# Mutating a minibinder against a fungal protein-tyrosine-phosphatase

The target was a protein-tyrosine-phosphatase from Agaricomycotina.

Target sequence: MTAVGAQFTEDQLREMIQGPGEEWTYEMRRQCQEILPNLFLGPLQASKSLEALKSLGITHILCIRDAKEAFSVRPRFPEQFRYMVLDVEDNEEQNLIRLFPRAKEFIDNALARGGRALVHCNGGISLSPAFVVMYVMQYYRLSWEDALHLVQNRRYCISPNGGFLTQIKEYESIYKANLVVGTFPAQERMSRRKREDDEDDNDRPTDDRKRALVDGDEDDAMQS

Starting binder: MRYAFFSSVASAVRLFRPQLRLLAEVGRRPEEEDAGFDDFDFAYIRRQTRDFEELLALARRRGRERLFTPADLRAIARLRRRFLR

The predicted pose of the binder on its target:
Amino acid sequence: MTAVGAQFTEDQLREMIQGPGEEWTYEMRRQCQEILPNLFLGPLQASKSLEALKSLGITHILCIRDAKEAFSVRPRFPEQFRYMVLDVEDNEEQNLIRLFPRAKEFIDNALARGGRALVHCNGGISLSPAFVVMYVMQYYRLSWEDALHLVQNRRYCISPNGGFLTQIKEYESIYKANLVVGTFPAQERMSRRKREDDEDDNDRPTDDRKRALVDGDEDDAMQS
Amino acid sequence: MRYAFFSSVASAVRLFRPQLRLLAEVGRRPEEEDAGFDDFDFAYIRRQTRDFEELLALARRRGRERLFTPADLRAIARLRRRFLR
């Protein structure tokens, strides 16, 4: 079982990113949504019904929570589903990139086994969406903006906090750098390619991950 | 502010217009229907409204207010009056 999800053409991905979303209402925030085939994103409420989870064919549940939420945000059916719990601090300083490899491995394993995964936190607004955006971004090799838009088109209410948006943007550079490194043997990972990637990252001496000193550019062309 | 991370004001407006239209619909509901909202709903709506206002302010500073339609502007104003006092 090696297939993880549906393969899409560039035109299909563009439609998923730029096309009109389904008609939706504010109350839909209380449900989960299928972001990719077999990958679901939602709030705590979506994780509380055994019958609903079974009807969706869920097999794996990634629960992301702040310690202060642990009494309510917890595995409820451990005999029925495979759980992973990530305990985080729900604030702008929490390092999500460090935790993401574990989350990615869990989701990859679920999908490779023909399962269906629910990723959730309490609200399904900021914390769990950040992880799903990073997953989608790497899976389809998207820019961070396109990945965010793809997920938002399926779950309209997502709103990662500013610290998480910083890390989502940063993760684009990280996964793309890994693609470049992967083209050379480890002992010959050349300073030339590595310097070029580092130079792009190192050309931003401010907190902005982009060139912060680009004066005179129109605002639409600047990254801050 | 969420919108400061985007490559351009136009990119940010394009991404967040669906969220604005969602909440514009909420803002048009009779106030009696707010009884179905809990503290989480109010916090979310207020935060999103402040974010829309920050994006609009950024667009104005950059000479890009025309990226917002008149309906967008009315929706933001209604949400402010109703949820931000």

All structures and binding effects described here were predicted by computation, and none was measured.

## Step 1: Y44F

Y44F was predicted to weaken binding relative to the starting design. In binder helix 3, Y44 had rested against target Y26, I125 and C157 and hydrogen-bonded to the C157 backbone. Phenylalanine kept the packing but lost the bond, and the pose shifted, suggesting that the hydroxyl mattered.

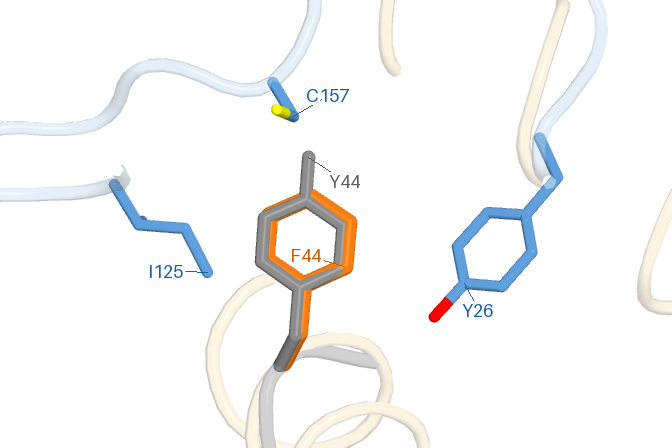
Y44F near target Y26, I125 and C157, with the old binder overlaid on the new pose (old side chain gray, new orange, target residues blue). In every panel, a dashed line is a polar contact in that particular model; the text follows the consensus of the predictions, so the two can differ.

## Step 2: R14M+D41E

With R14M+D41E, the modelled interaction got much weaker. In helix 3, D41 had formed salt bridges with target R29 and R30 while touching and hydrogen-bonding to target Y26. The longer glutamate kept the bridges but lost Y26, and the binder shifted. In helix 1, R14 had only grazed target H149, so D41E seemed the likelier cause, though it was not tested alone.

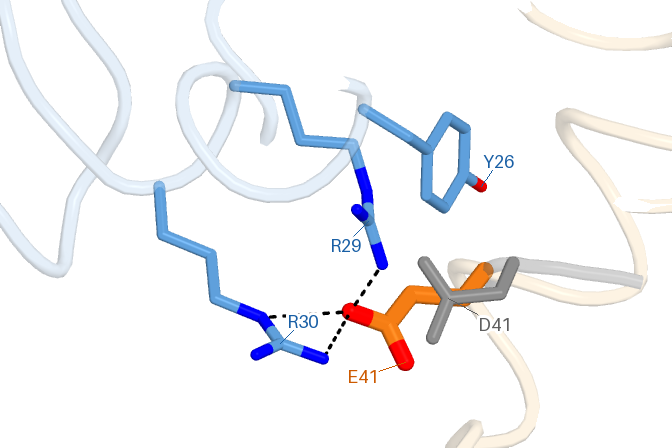
D41E beside target Y26, R29 and R30.

## Step 3: V26L

V26L left predicted binding about the same. Either side chain at this helix 1 position leaned on target Y26, so extra bulk apparently added little. Binder S7 also lost its side-chain hydrogen bond to target E145.

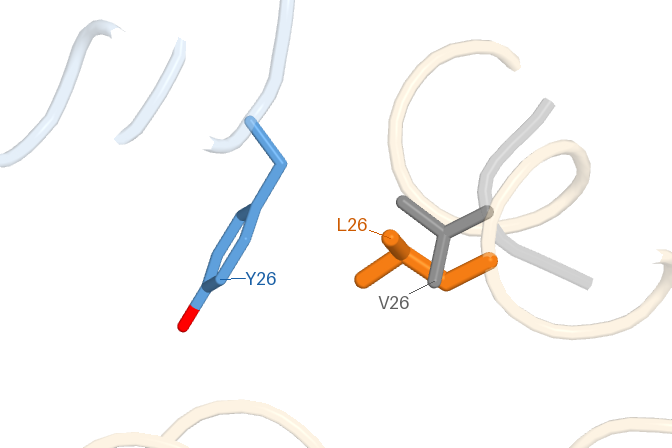
Binder V26L beside target Y26.

## Step 4: D41W

D41W made the design far less likely to bind, by the model. Tryptophan lay against target Y26, R29 and C157 but gave up aspartate's salt bridges and hydrogen bond. The pose moved, binder L23 and Y44 lost target Y26, and binder F40 lost target R29. A bulky, neutral ring seemed a poor match for this positively charged site.

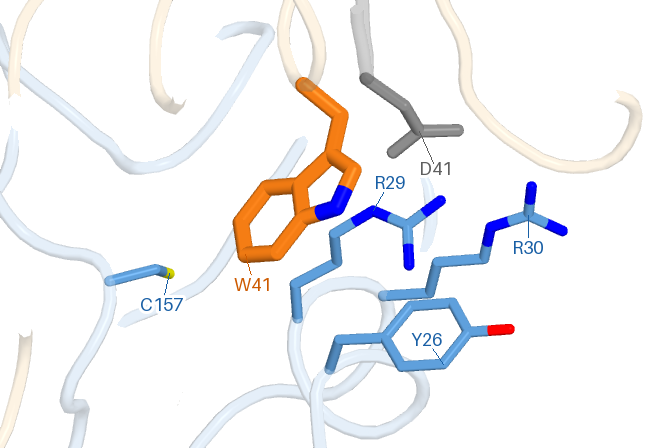
D41W among target Y26, R29, R30 and C157.

## Step 5: R2E+L22P

R2E+L22P was predicted to impair binding severely. Binder R2 had contacted target S159 and L165, while L22 had nestled against target W24, T25 and Y26. The variant could not be placed reliably, so its contacts were unknown. Proline lacks the backbone NH that a helix uses and may have disrupted helix 1, although the charge reversal could also have contributed.

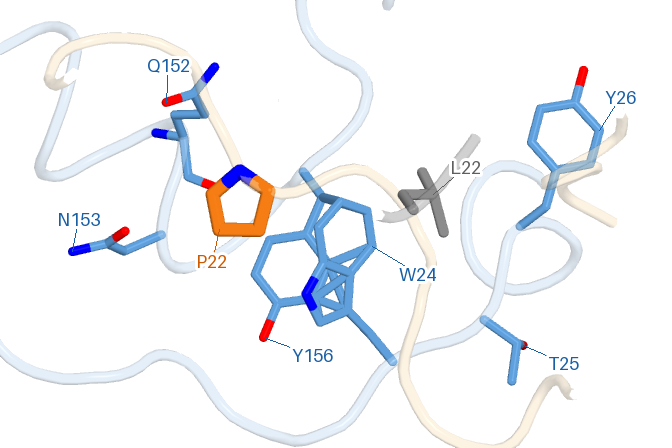
L22P near target W24, T25 and Y26, with the variant superimposed on the earlier pose.

## Step 6: S8D+Y44F

The pair S8D+Y44F was expected to hurt. Binder loop position 8 made no lasting contact in either form. F44 again lacked the bond to the target C157 backbone, and binder S11 lost its bond to target E145. As in step 1, the result pointed to a preference for tyrosine.

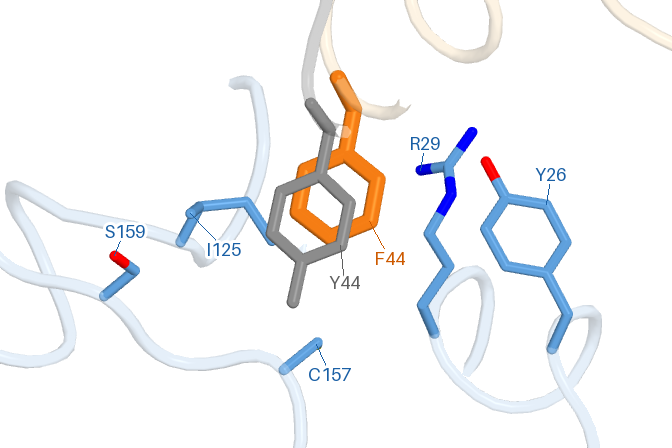
Y44F among target Y26, R29, I125, C157 and S159.

## Step 7: S7G+R64D

S7G+R64D made little difference to the modelled interaction. These loop mutations removed S7's hydrogen bonds to target E145 and R64's salt bridge to target D220. Polar contacts compete with water, which may explain their small net value. The starting design remained the current lead.

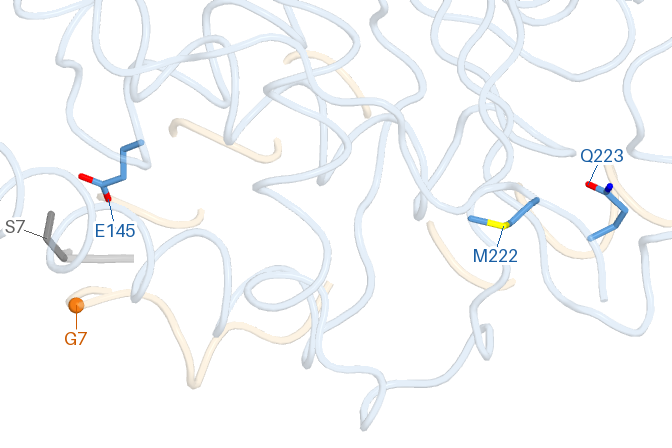
S7G with target E145, M222 and Q223.

## Step 8: R2I+F5Q

R2I+F5Q was predicted to strengthen binding and became the current lead. In the binder's N-terminal loop, Q5 retained phenylalanine's packing against target L165 and T166 and its backbone bond to target K169. It added hydrogen bonds to the target's G162 backbone and to T166, through backbone and side chain. I2 lost arginine's bond to target S159 and only brushed the surface, while binder D41 lost its bridge to target R30.

An amide can satisfy polar groups that a phenyl ring cannot, making Q5 a plausible source of the gain, but neither mutation was isolated.

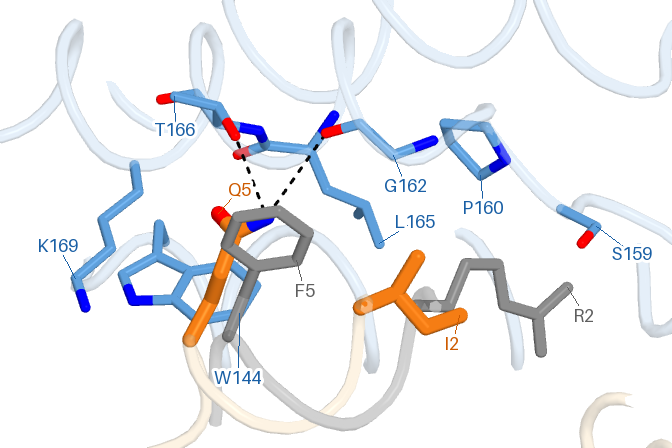
F5Q and R2I near target W144, S159, G162, L165, T166 and K169.

## Step 9: L22V

The modelled interaction got stronger with L22V, which was carried forward. Valine kept leucine's contacts with target W24, Y26 and Y156 but let go of T25. Elsewhere, binder F6 reached target L148, R14 bonded to the target I17 backbone, and Q19 met target Y156. The smaller side chain may have let helix 1 settle differently.

The gain came despite Q5 and Y44 losing their bonds to the backbones of target T166 and C157, respectively. The C157 bond was therefore probably not the whole reason for preferring tyrosine.

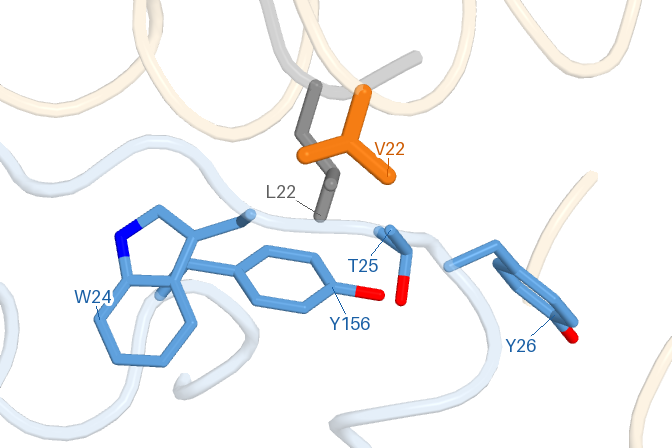
L22V against target W24, T25, Y26 and Y156.

## Step 10: S7A+R14M

S7A+R14M was expected neither to help nor to hurt. Alanine lost serine's side-chain bond to target E145 but kept the backbone one. Methionine gave up arginine's contacts with target I17 and H149, which thus appeared dispensable.

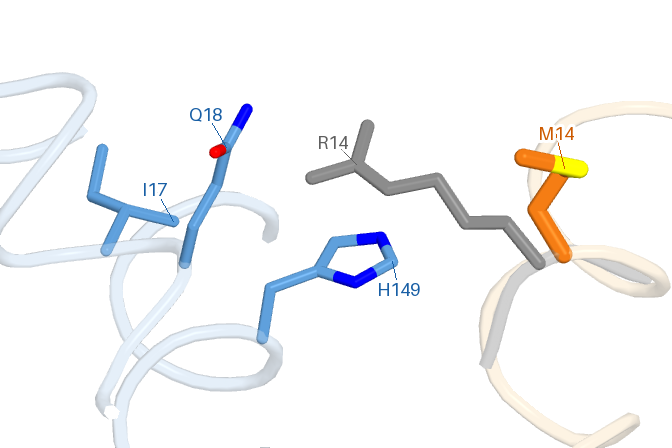
R14M near target I17, Q18 and H149.

## Step 11: I2R+F16A

By the model, I2R+F16A was more likely to bind, and it became the current lead. Where I2 had skimmed the surface, the restored arginine formed a salt bridge with target E92 and lay against target G162. Position 16 in helix 1 had no stable target contact before or after. Binder Q19 gained a bond to the target C157 backbone, while R47 lost target S159. The new charge pair offered one explanation, though an indirect effect of F16A remained possible.

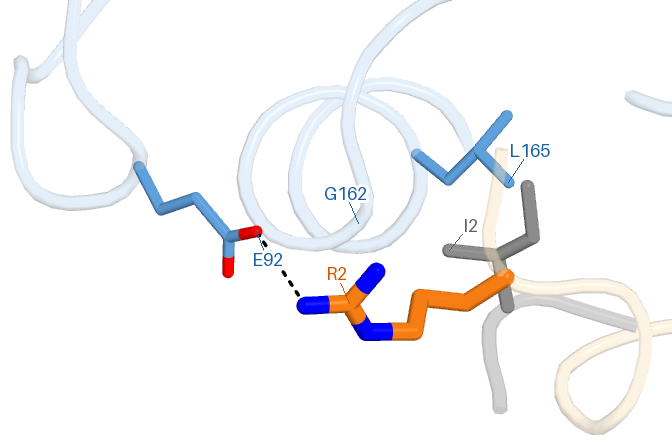
I2R with target E92, G162 and L165.

## Step 12: F40H

Predicted binding was essentially unchanged by F40H. In helix 3, phenylalanine had covered target R29, G123 and I125, whereas the more polar histidine only grazed target R29 and N122. Binder Y44 gained packing against target C157, perhaps compensating.

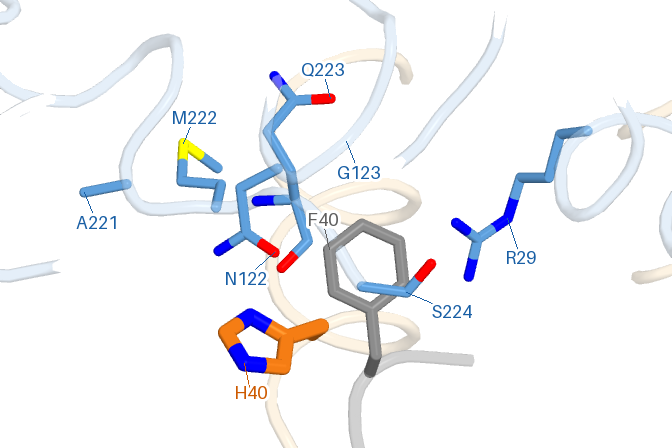
F40H near target R29, N122 and G123.

## Step 13: R2E+L15V

R2E+L15V was about as likely to bind as the current lead, by the model. E2 lost the bridge to target E92. In helix 1, the shorter V15 stopped packing against target L148 and Q152, but kept H149 and its backbone bond to Q152. The contacts did not explain this tolerance, which cast doubt on the E92 bridge as the reason for step 11 and pointed toward proline in step 5.

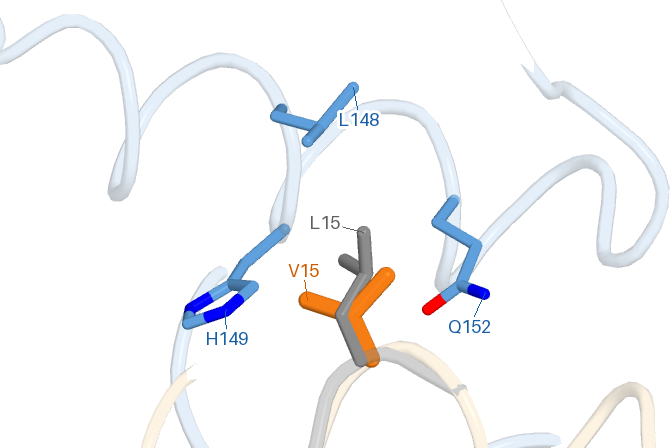
L15V beside target L148, H149 and Q152.

## Step 14: R14M+D51E

With R14M+D51E, the modelled interaction held steady. M14 still touched target H149 but lost arginine's hydrogen bonds to it and to target I17. In helix 3, the longer E51 bonded to target S159, which aspartate had scarcely reached. The changes may have cancelled out, or each may have mattered little.

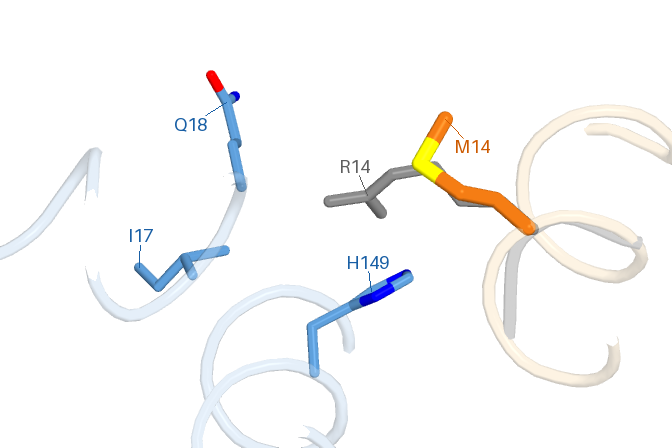
R14M alongside target I17, Q18 and H149.

## Step 15: S11Y+Q48T

S11Y+Q48T had no clear effect on predicted binding. In helix 1, tyrosine traded serine's bond to the target E145 side chain for one to its backbone, and also packed against that residue. This may have offset the loss in helix 3, where the shorter T48 no longer bonded to target S159.

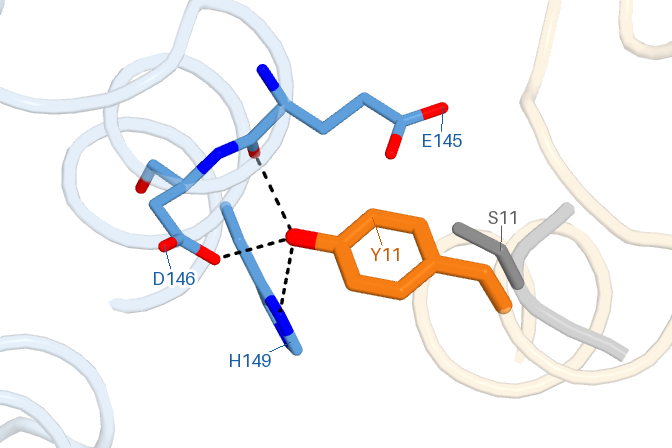
S11Y near target E145, D146 and H149.

## Step 16: F37L

F37L was predicted to leave binding much as it was. The binder's loop phenylalanine had rested on target Y26, which leucine hardly reached. Other binder residues surrounded that tyrosine, possibly making this contact redundant.

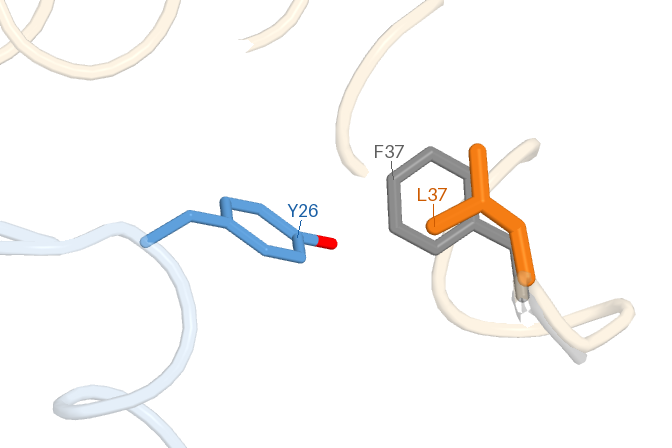
F37L beside target Y26, with the old binder overlaid on the new pose.

## Step 17: R21S+V22L

The modelled interaction got neither stronger nor weaker with R21S+V22L. In helix 1, serine lost arginine's salt bridge to target E23, while leucine regained target T25. Binder Q19 gained contacts with target Q152 and lost some with Y156 and C157. Given step 9, valine's advantage may have depended on context, or R21S may have masked its loss.

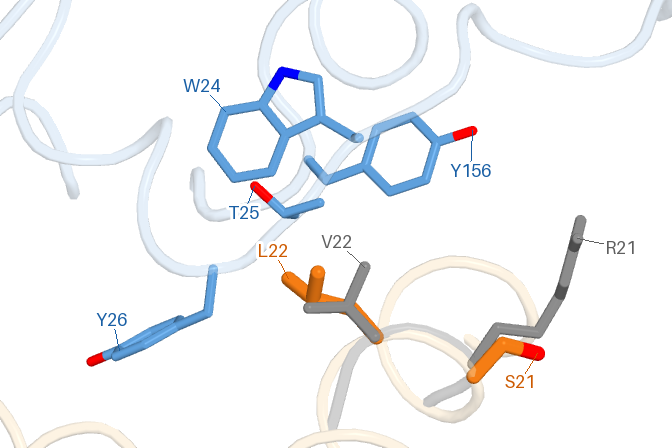
V22L and R21S near target W24, T25, Y26 and Y156, with the old binder overlaid on the new pose.

## The final design

The best design was the lead from step 11, predicted to bind far better than the start. It carried F5Q+F16A+L22V, with position 2 back at arginine.

Final binder: MRYAQFSSVASAVRLARPQLRVLAEVGRRPEEEDAGFDDFDFAYIRRQTRDFEELLALARRRGRERLFTPADLRAIARLRRRFLR

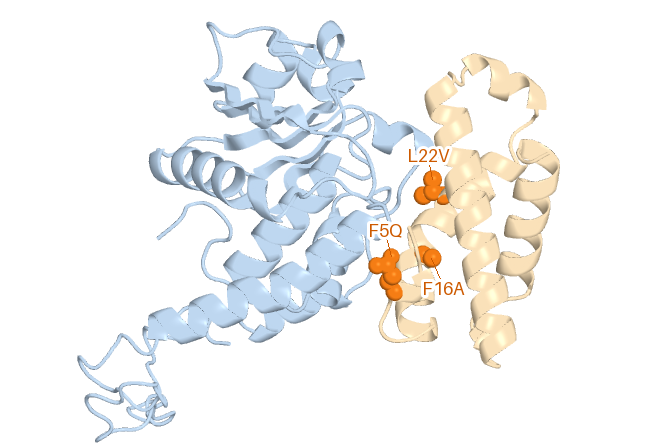
The final complex, with the target pale blue, the binder pale orange and side chains that differ from the start as orange spheres.

## What this target wants from a binder

The predictions favored a short, acidic D41 facing target Y26, R29 and R30, and tyrosine over phenylalanine at binder position 44, against target Y26 and I125. They also favored a compact hydrophobic residue at 22, where valine met target W24, Y26 and Y156. A hydrogen-bonding Q5 near target G162 and T166 was favored too, as were R2 and A16, though only within paired mutations. Binder F6 and Q19 supplied packing and bonds to the target backbone, respectively, but were never varied.

Binder positions 7, 11, 14, 15, 26, 37, 40 and 48 tolerated substitution despite touching the target. The predictions argued against a longer or bulkier residue at 41, removing the hydroxyl at 44 and, probably, proline at 22.